The target is the UBX domain of Plant UBX domain-containing protein 11 from Arabidopsis thaliana.

Target sequence: KKASDVHLNIRLPDGSSLQEKFSVTSILRMVKDYVNSNQTIGLGAYDLAVPYPRKVYTDQDLDKSLSELRLFDRQALVV

Starting antibody Fv: VH: EVQLVQSGAEVKKPGASVKVSCKASGYTFTIYGIHWVRQAPGQGLEWIGYIIPRKGKATYRRKFQGRVTMTADTSTSTVYMELSSLRSEDTAVYYCARGGDGVYYGSGLHYWGQGTLVTVSS VL: DVQVTQSPSSLSASVGDRVTITCRSSQSLDDPFSFNFLSWYLHKPGKAPQLLIYEISYRASGVPDRFSGSGSGTDFTLTISSLQPEDFATYYCQQDYNGRWTFGQGTKVEIK

Predicted starting complex, target first:
């Protein structure tokens, strides 16, 4: 089954970055799970956001797909 | 609540080094990077670099590469910036600063230290 | 490194005037994969810089609504709609491009 790849560039508050590929059918929770598994800075509760124009995703968005959230290939997110 | 408190003014001779401290409080120190910015008399603001406290890893503006070292002590929540081979043009007020809370950390420097005057004179 | 250039370098204006300061970046802010942030600061002698505008157009907490930011691509503007006596200061734009920060050279606003 062909799915469009979504490459995300995810910036952490300490200044480091994570880059990873997802499917447009992936849900946002999968992105957050990836960050939780790959960060070492001791994050507490956090949201993901598109930095410009600013759009902050909340817990209500976690089960929405990347396509539903209009997260395009090659998109930066901040944590 | 977030506070960055810097060490006091320094007077140095050309060729010496200076180490400025920045003690952070009011947040989890290891989550956010710390930036250093200076302003020489009659000049604009100049970014020096930033440090990732947990890793001790820093990124420096190319102009300062080789003369600046940033370190962090997580046990005291303190960042240090050391500038070596000082010249008269290094006379400036040096600031440490942190980005905004949550997802706003990359949206500019929301929290600033009080500044540290470093004077380099013969 | 990214370069940002402000215009003008200085200006004199009267209380109540509309003031416009421009900032031009050597790197476009239109790449959605890059971390690109454009901010404006106010700096008065003897005080730490104060963030005024973040992410091109959003006012920082406590900043009066006479301050506004706009722009896209490489060209950005800070506007003070009605200059007040407390607004004399030097103003800086600043770009964060993928973790590397650059300040403009500054614009000194003098009030007559």
């Amino acid at each position: 089954k062909k799915a469009s790849d979504v490459h995300l560039n995810i910036r952490l508050p300490d200044g480091s970055s994570l880059q990873e590929k997802f499917s447009v059918t992936s849900i946002l929770r999968m992105v957050k799970d990836y960050v939780n598994s790959n960060q070492t800075i001791g994050l507490g509760a956090y949201d993901l956001a598109v930095p410009y124009p600013r759009k902050v995703y909340t817990d209500q968005d976690l089960d929405k797909s990347l396509s539903e959230l209009r997260l395009f290939d090659r998109q930066a997110l901040v944590v | 609540e977030v506070q960055l408190v810097q060490s006091g003014a320094e007077v140095k001779k050309p060729g010496a080094s200076v180490k400025v401290s920045c003690k952070a409080s009011g947040y989890t120190f290891t989550i956010y990077g710390i930036h250093w910015v200076r302003q020489a008399p009659g000049q604009g603001l100049e970014w020096i670099g930033y440090i990732i406290p947990r890793k001790g890893k820093a990124t420096y503006r190319r102009k300062f590469q080789g003369r600046v070292t940033m370190t962090a002590d997580t046990s005291t929540s303190t960042v240090y910036m050391e500038l070596s081979s000082l010249r008269s043009e290094d006379t400036a007020v040096y600031y440490c600063a942190r980005g905004g809370d949550g997802v706003y950390y990359g949206s500019g420097l929301h929290y600033w230290g009080q500044g540290t005057l470093v004077t380099v004179s013969s | 490194d990214v370069q940002v250039t402000q215009s003008p370098s200085s200006l004199s204006a009267s209380v109540g005037d509309r003031v416009t300061i421009t900032c031009r970046s050597s790197q476009s802010l239109d790449d959605p994969f890059s971390f690109n942030f454009l901010s404006w600061y106010l700096h008065k002698p003897g005080k730490a810089p104060q963030l005024l505008i973040y992410e091109i157009s959003y006012r920082a907490s406590g900043v009066p609504d006479r301050f506004s930011g706009s722009g896209s691509g490489t060209d950005f503007t800070l506007t003070i709609s009605s200059l007040q006596p407390e607004d004399f200061a030097t103003y800086y734009c600043q770009q964060d491009y993928n973790g590397r920060w650059t300040f403009g050279q500054g614009t000194k606003v003098e009030i007559k």

None of these binders has been made or tested, so every structure and binding effect is a prediction.

Q: What does H:V103G/H:Y104F do? (H: and L: mark the sequentially numbered heavy and light chains; unprefixed residues are the target's.) In CDR-H3, H:V103 touches A49 and V79 and hydrogen-bonds through its backbone to R54, which H:Y104 also touches.

A: The step is predicted to be harmless, and the starting design remains the current lead. Glycine keeps only the hydrogen bond, while phenylalanine reaches P51, R54 and V78, perhaps offsetting the lost packing.

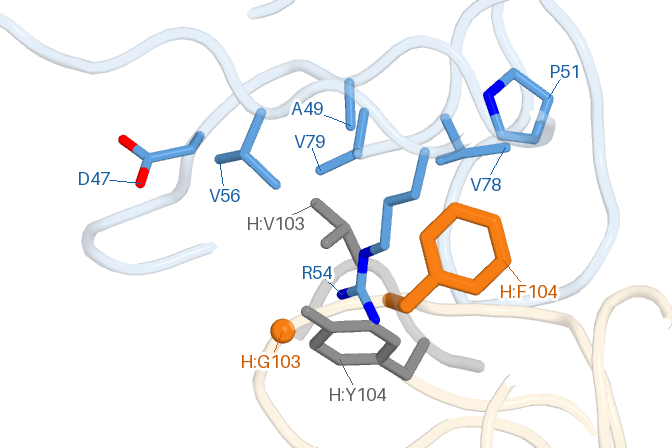
H:Y104F/H:V103G, with old side chains gray, new ones orange, and target residues including A49, P51 and R54 blue. Throughout, dashed lines are the polar contacts of just the one model drawn; a bond that most other predictions lack is treated as absent in the text.

Q: What about H:V103G/L:N98D, which removes the same valine and changes a CDR-L3 asparagine without lasting contacts?

A: This is a predicted loss. L:D98 forms a salt bridge with R11, but L:D96 loses its own, and H:G103 only grazes P13 and V79. Exchanging bridges probably cannot repay the valine's lost contacts.

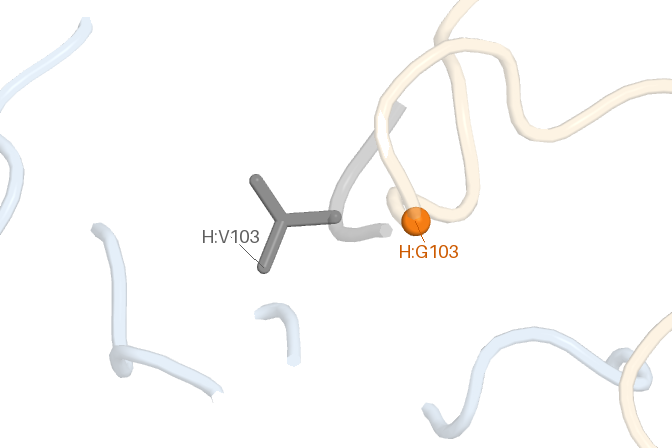
H:V103G, with the old binder overlaid on the new pose.

Q: How does H:I31K/L:F33N fare? In CDR-H1, H:I31 touches P13, G42 and L43. In CDR-L1, L:F33 covers H7, L8, N9, Q19, R74 and Q75.

A: The modelled interaction gets weaker. L:N33 touches only R74, and H:K31 bonds to the G42 backbone but leaves P13 and L43. Lost hydrophobic packing at either site could be responsible.

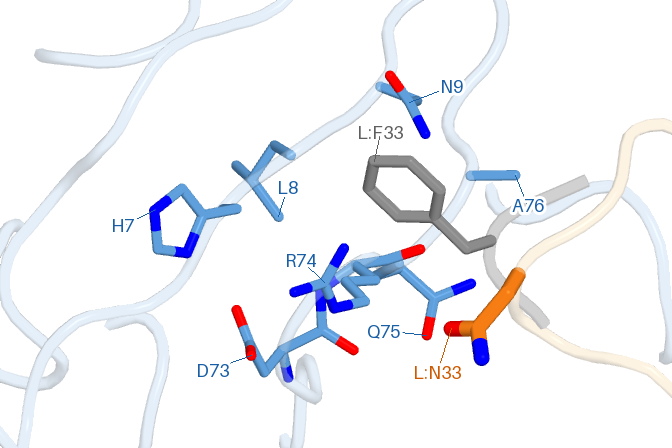
L:F33N beside H7, L8, N9, R74 and Q75.

Q: What follows from H:Y105M/L:G99E? H:Y105 lies against R11, L12, P13, V78 and V79 and bonds to the R11 backbone, while L:G99 grazes R11.

A: The pair is predicted to be harmful. Methionine reaches only G15, and glutamate hydrogen-bonds to S17, seemingly a poor exchange for the ring's broad contact.

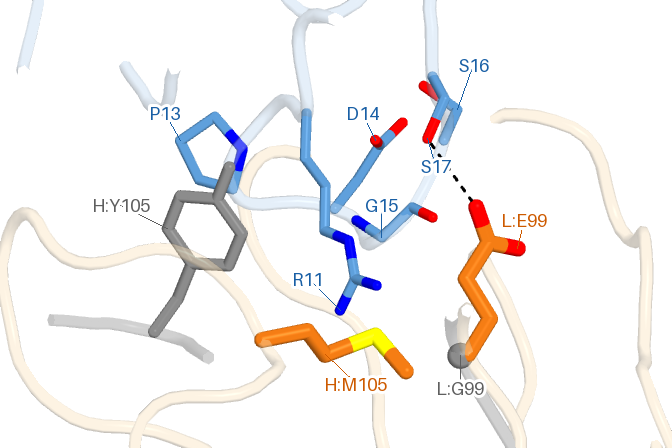
H:Y105M/L:G99E near R11, G15 and S17, with the old binder overlaid on the new pose.

Q: And H:G99T/H:V103G? In CDR-H3, H:G99 has no stable contact, while H:V103 meets A49, R54 and V79.

A: A slight predicted gain makes this the current lead. H:T99 hydrogen-bonds to the P13 backbone, H:G103 lies free, and the neighbouring tyrosines shift. The new bond may help, though threonine is never tried alone.

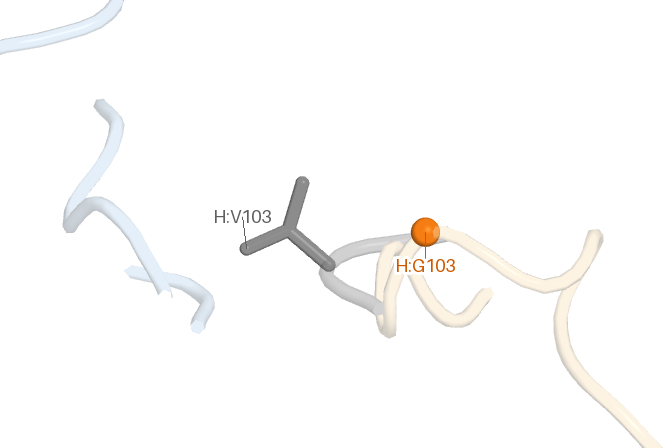
H:V103G, with the old binder superimposed on the new pose.

Q: What happens with H:K55L/H:Y104F/H:Y105E/L:L38F? H:Y104 now touches P13, L43, Y46 and V79 and bonds to the G44 backbone, while H:Y105 touches R54 and V78. H:K55 in CDR-H2 and L:L38 in CDR-L1 lack lasting contacts.

A: The modelled interaction gets stronger, and all four mutations carry forward. H:F104 settles against A49, P51, R54 and V56, while the other three make no stable contact. Elsewhere, H:R54 gains a salt bridge to D14. The largely nonpolar patch plausibly suits phenylalanine, but no single mutation can take the credit.

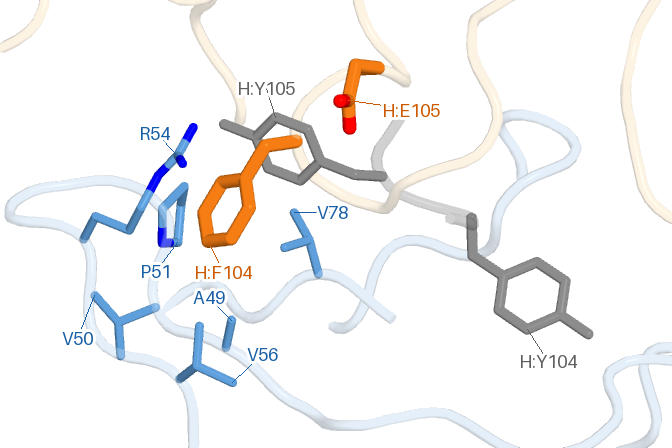
H:Y104F/H:Y105E near A49, P51, R54 and V56, with the old binder overlaid on the new pose.

Q: What does H:I31L/H:F104Y change? H:I31 touches P13 and G42 and shares a backbone hydrogen bond with D14. H:F104 occupies the patch just described.

A: It is predicted to be slightly helpful and becomes the current lead. Leucine keeps the D14 bond and touches I41. Tyrosine keeps the patch and bonds to the V50 and K55 backbones, so its hydroxyl may contribute.

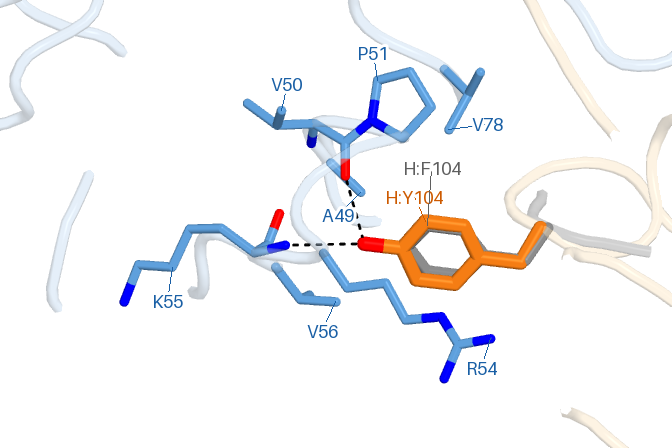
H:F104Y beside V50, P51, R54 and K55.

Q: How about H:G103V/H:Y104R? H:G103 shares a backbone bond with V79, and H:Y104 covers A49, V50, P51, R54 and V56.

A: The prediction hardly moves, and the current lead stays. Arginine only brushes R54, but valine meets D47, V56, V78 and V79, possibly compensating for the ring.

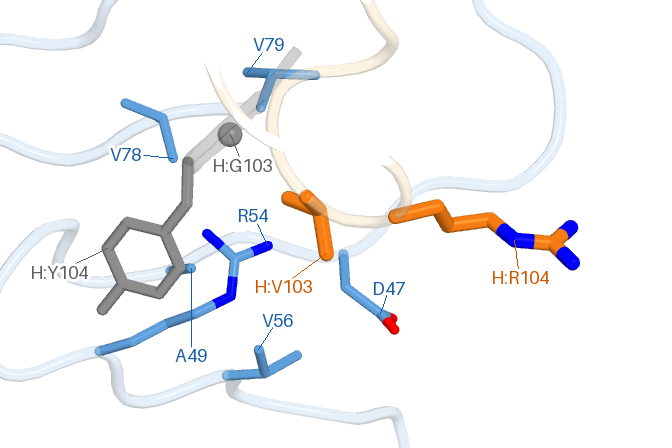
H:Y104R/H:G103V near D47, R54 and V79, with the old binder overlaid on the new pose.

Q: What comes of H:R54M/H:Y104V? In CDR-H2, H:R54 pairs with D14 and hydrogen-bonds to S16, while H:Y104 covers the P51 patch.

A: The result is a predicted loss. Methionine rests on T40 and I41, and valine reaches only the target's R54. The missing salt bridge, the reduced packing or both may be responsible.

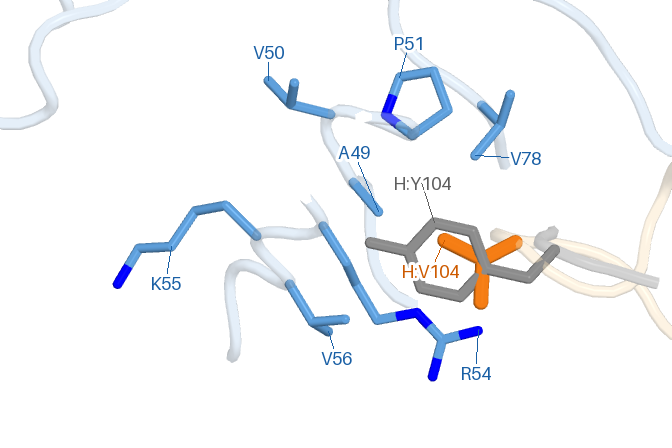
H:Y104V beside A49, P51, R54 and V56.

Q: And H:L31I/H:G103V/H:Y104R/H:E105Y? H:L31 contacts D14 and I41, H:G103 bonds to V79, H:Y104 covers its patch, and H:E105 has no regular partner.

A: The step is predicted to be harmless but is not kept. H:I31 touches P13 and L43, H:V103 touches V79, and H:Y105 touches R54. H:R104 lies against R54 and V56, where repulsion between the arginines may offset some of the new packing.

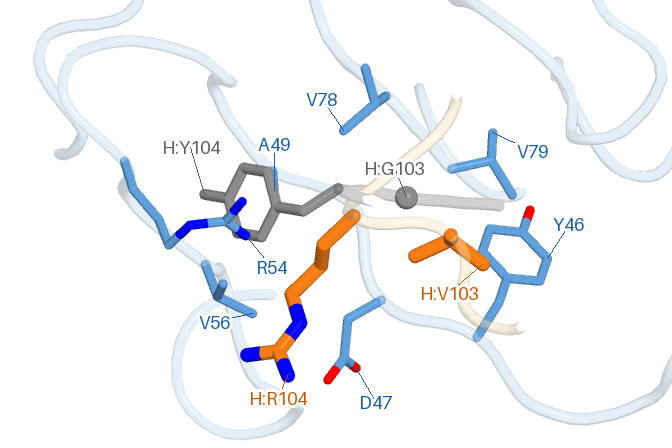
H:Y104R/H:G103V beside R54, V56 and V79.

Q: What does H:R54A/L:S34M do? H:R54 holds D14 and S16, while L:S34 in CDR-L1 grazes A76.

A: It weakens the modelled interaction. Alanine touches I41, and methionine only brushes N9. Both steps that remove H:R54 lose ground, suggesting that its polar contacts matter, although neither isolates it.

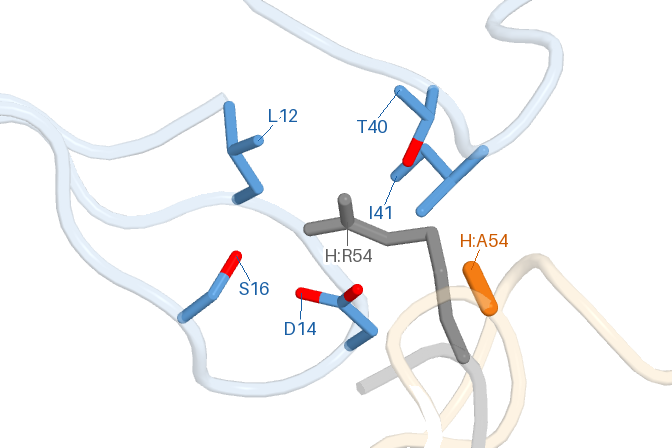
H:R54A beside D14, S16 and I41.

Q: How does H:T99Q/L:L29F turn out? H:T99 now only grazes P13, and L:L29 in CDR-L1 rests on Y52.

A: Predicted binding is about the same, so the current lead stands. The longer glutamine bonds to the P13 backbone and touches D14, while L:F29 leaves Y52. These effects may cancel.

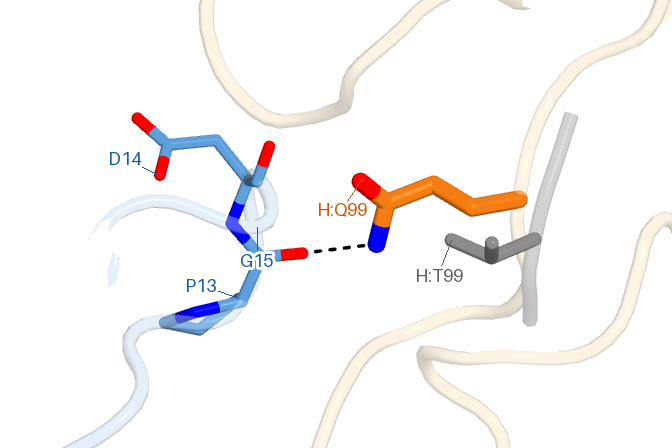
H:T99Q beside P13, D14 and G15.

Q: What about H:G103E/H:Y104V, replacing the glycine bonded to V79 and the tyrosine on the P51 patch?

A: This is predicted to be harmful. Glutamate keeps the backbone bond and adds packing, but sits near the negative D47, while valine scarcely reaches R54. Charge repulsion may keep the new packing from compensating for the ring.

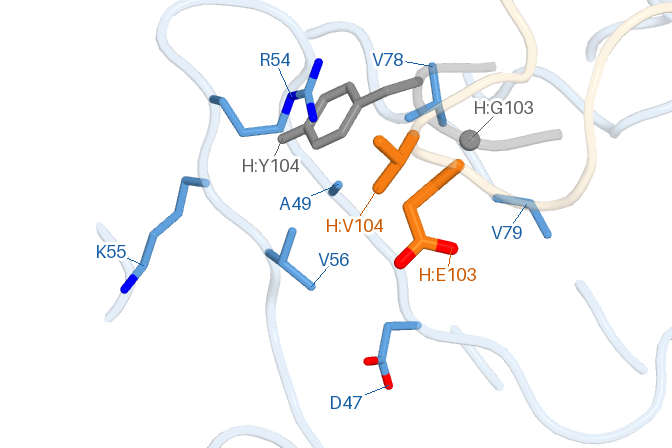
H:Y104V/H:G103E beside D47, R54 and V79.

Q: What follows from H:Y104F/H:L109F? H:Y104 covers its patch and bonds to the V50 and K55 backbones. H:L109, also in CDR-H3, has no lasting contact.

A: The modelled interaction gets slightly stronger, making this the current lead. H:F104 keeps most of the packing without those bonds, L:E55 regains a salt bridge to R54, and H:F109 stays off the target. The hydroxyl appears dispensable, but the source of the gain is unclear.

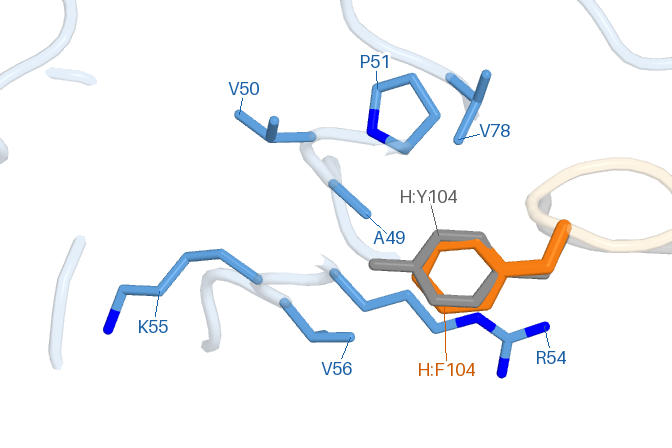
H:Y104F beside V50, P51, R54 and K55.

Q: What happens with H:F104G/H:H110Y/L:L29I/L:W101F? H:F104 touches A49, P51, R54 and V56, L:W101 in CDR-L3 grazes R11, and the other two currently lack stable contacts.

A: A predicted loss follows. H:G104 leaves the patch, and H:G103 loses its V79 bond. L:I29 reaches Y52, L:F101 still grazes R11, and H:Y110 in CDR-H3 finds no partner. A looser hold by CDR-H3 may contribute.

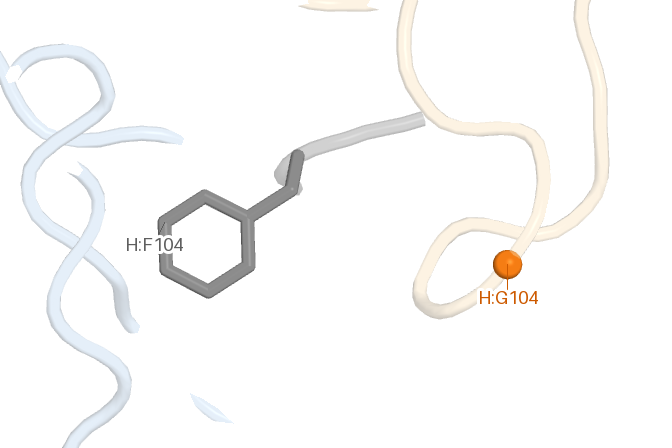
H:F104G, with the old binder overlaid on the new pose.

Q: And H:F104G/L:W101F, changing just the ring on the P51 patch and the tryptophan near R11?

A: The pair is predicted to be harmless, and the current lead stays. Glycine only brushes R54 and V78, and L:F101 brushes R11, so these contacts do not explain the tolerance. The V79 bond survives here, and the previous loss apparently involves H:H110Y or L:L29I in that combination.

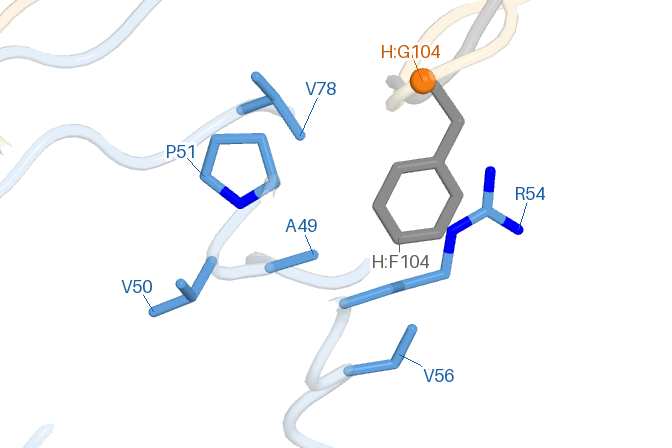
H:F104G beside A49, P51, R54 and V78.

The best design overall carries H:I31L/H:K55L/H:G99T/H:V103G/H:Y104F/H:Y105E/H:L109F/L:L38F. It shows a large predicted gain over the start, with an interface modelled at moderate confidence.

Final sequence: VH: EVQLVQSGAEVKKPGASVKVSCKASGYTFTLYGIHWVRQAPGQGLEWIGYIIPRLGKATYRRKFQGRVTMTADTSTSTVYMELSSLRSEDTAVYYCARTGDGGFEGSGFHYWGQGTLVTVSS VL: DVQVTQSPSSLSASVGDRVTITCRSSQSLDDPFSFNFFSWYLHKPGKAPQLLIYEISYRASGVPDRFSGSGSGTDFTLTISSLQPEDFATYYCQQDYNGRWTFGQGTKVEIK

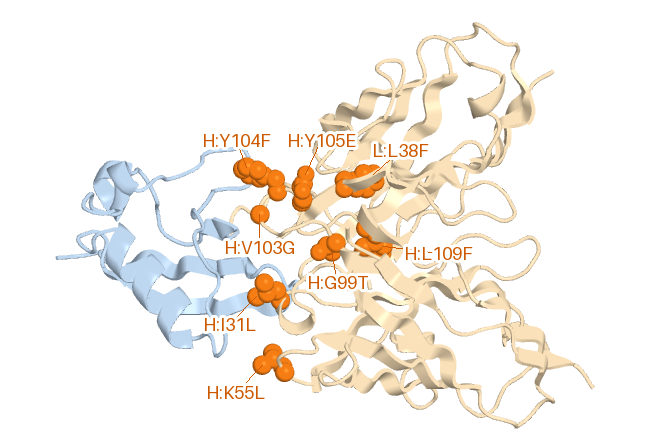
The final complex, with the target pale blue, the binder pale orange, and side chains that differ from the start as orange spheres.

Against this target, the predictions favor complementary charges: H:R54 facing D14, L:D96 facing R11, and L:E55 facing the target's R54. They also favor aromatic side chains at L:F33 and L:F35 on the strands around N9. Of these positions, only H:R54 and L:F33 are ever mutated, always alongside another change. Backbone hydrogen bonds add to the hold, from an aliphatic H:L31 to D14 and from H:G103 to V79.

At H:104, the predictions lean toward phenylalanine or tyrosine on A49, P51, R54 and V56, although glycine and arginine are tolerated in some combinations. They disfavor the combinations that remove H:R54, make L:F33 small and polar, put valine at H:104, or bring an acid close to D47.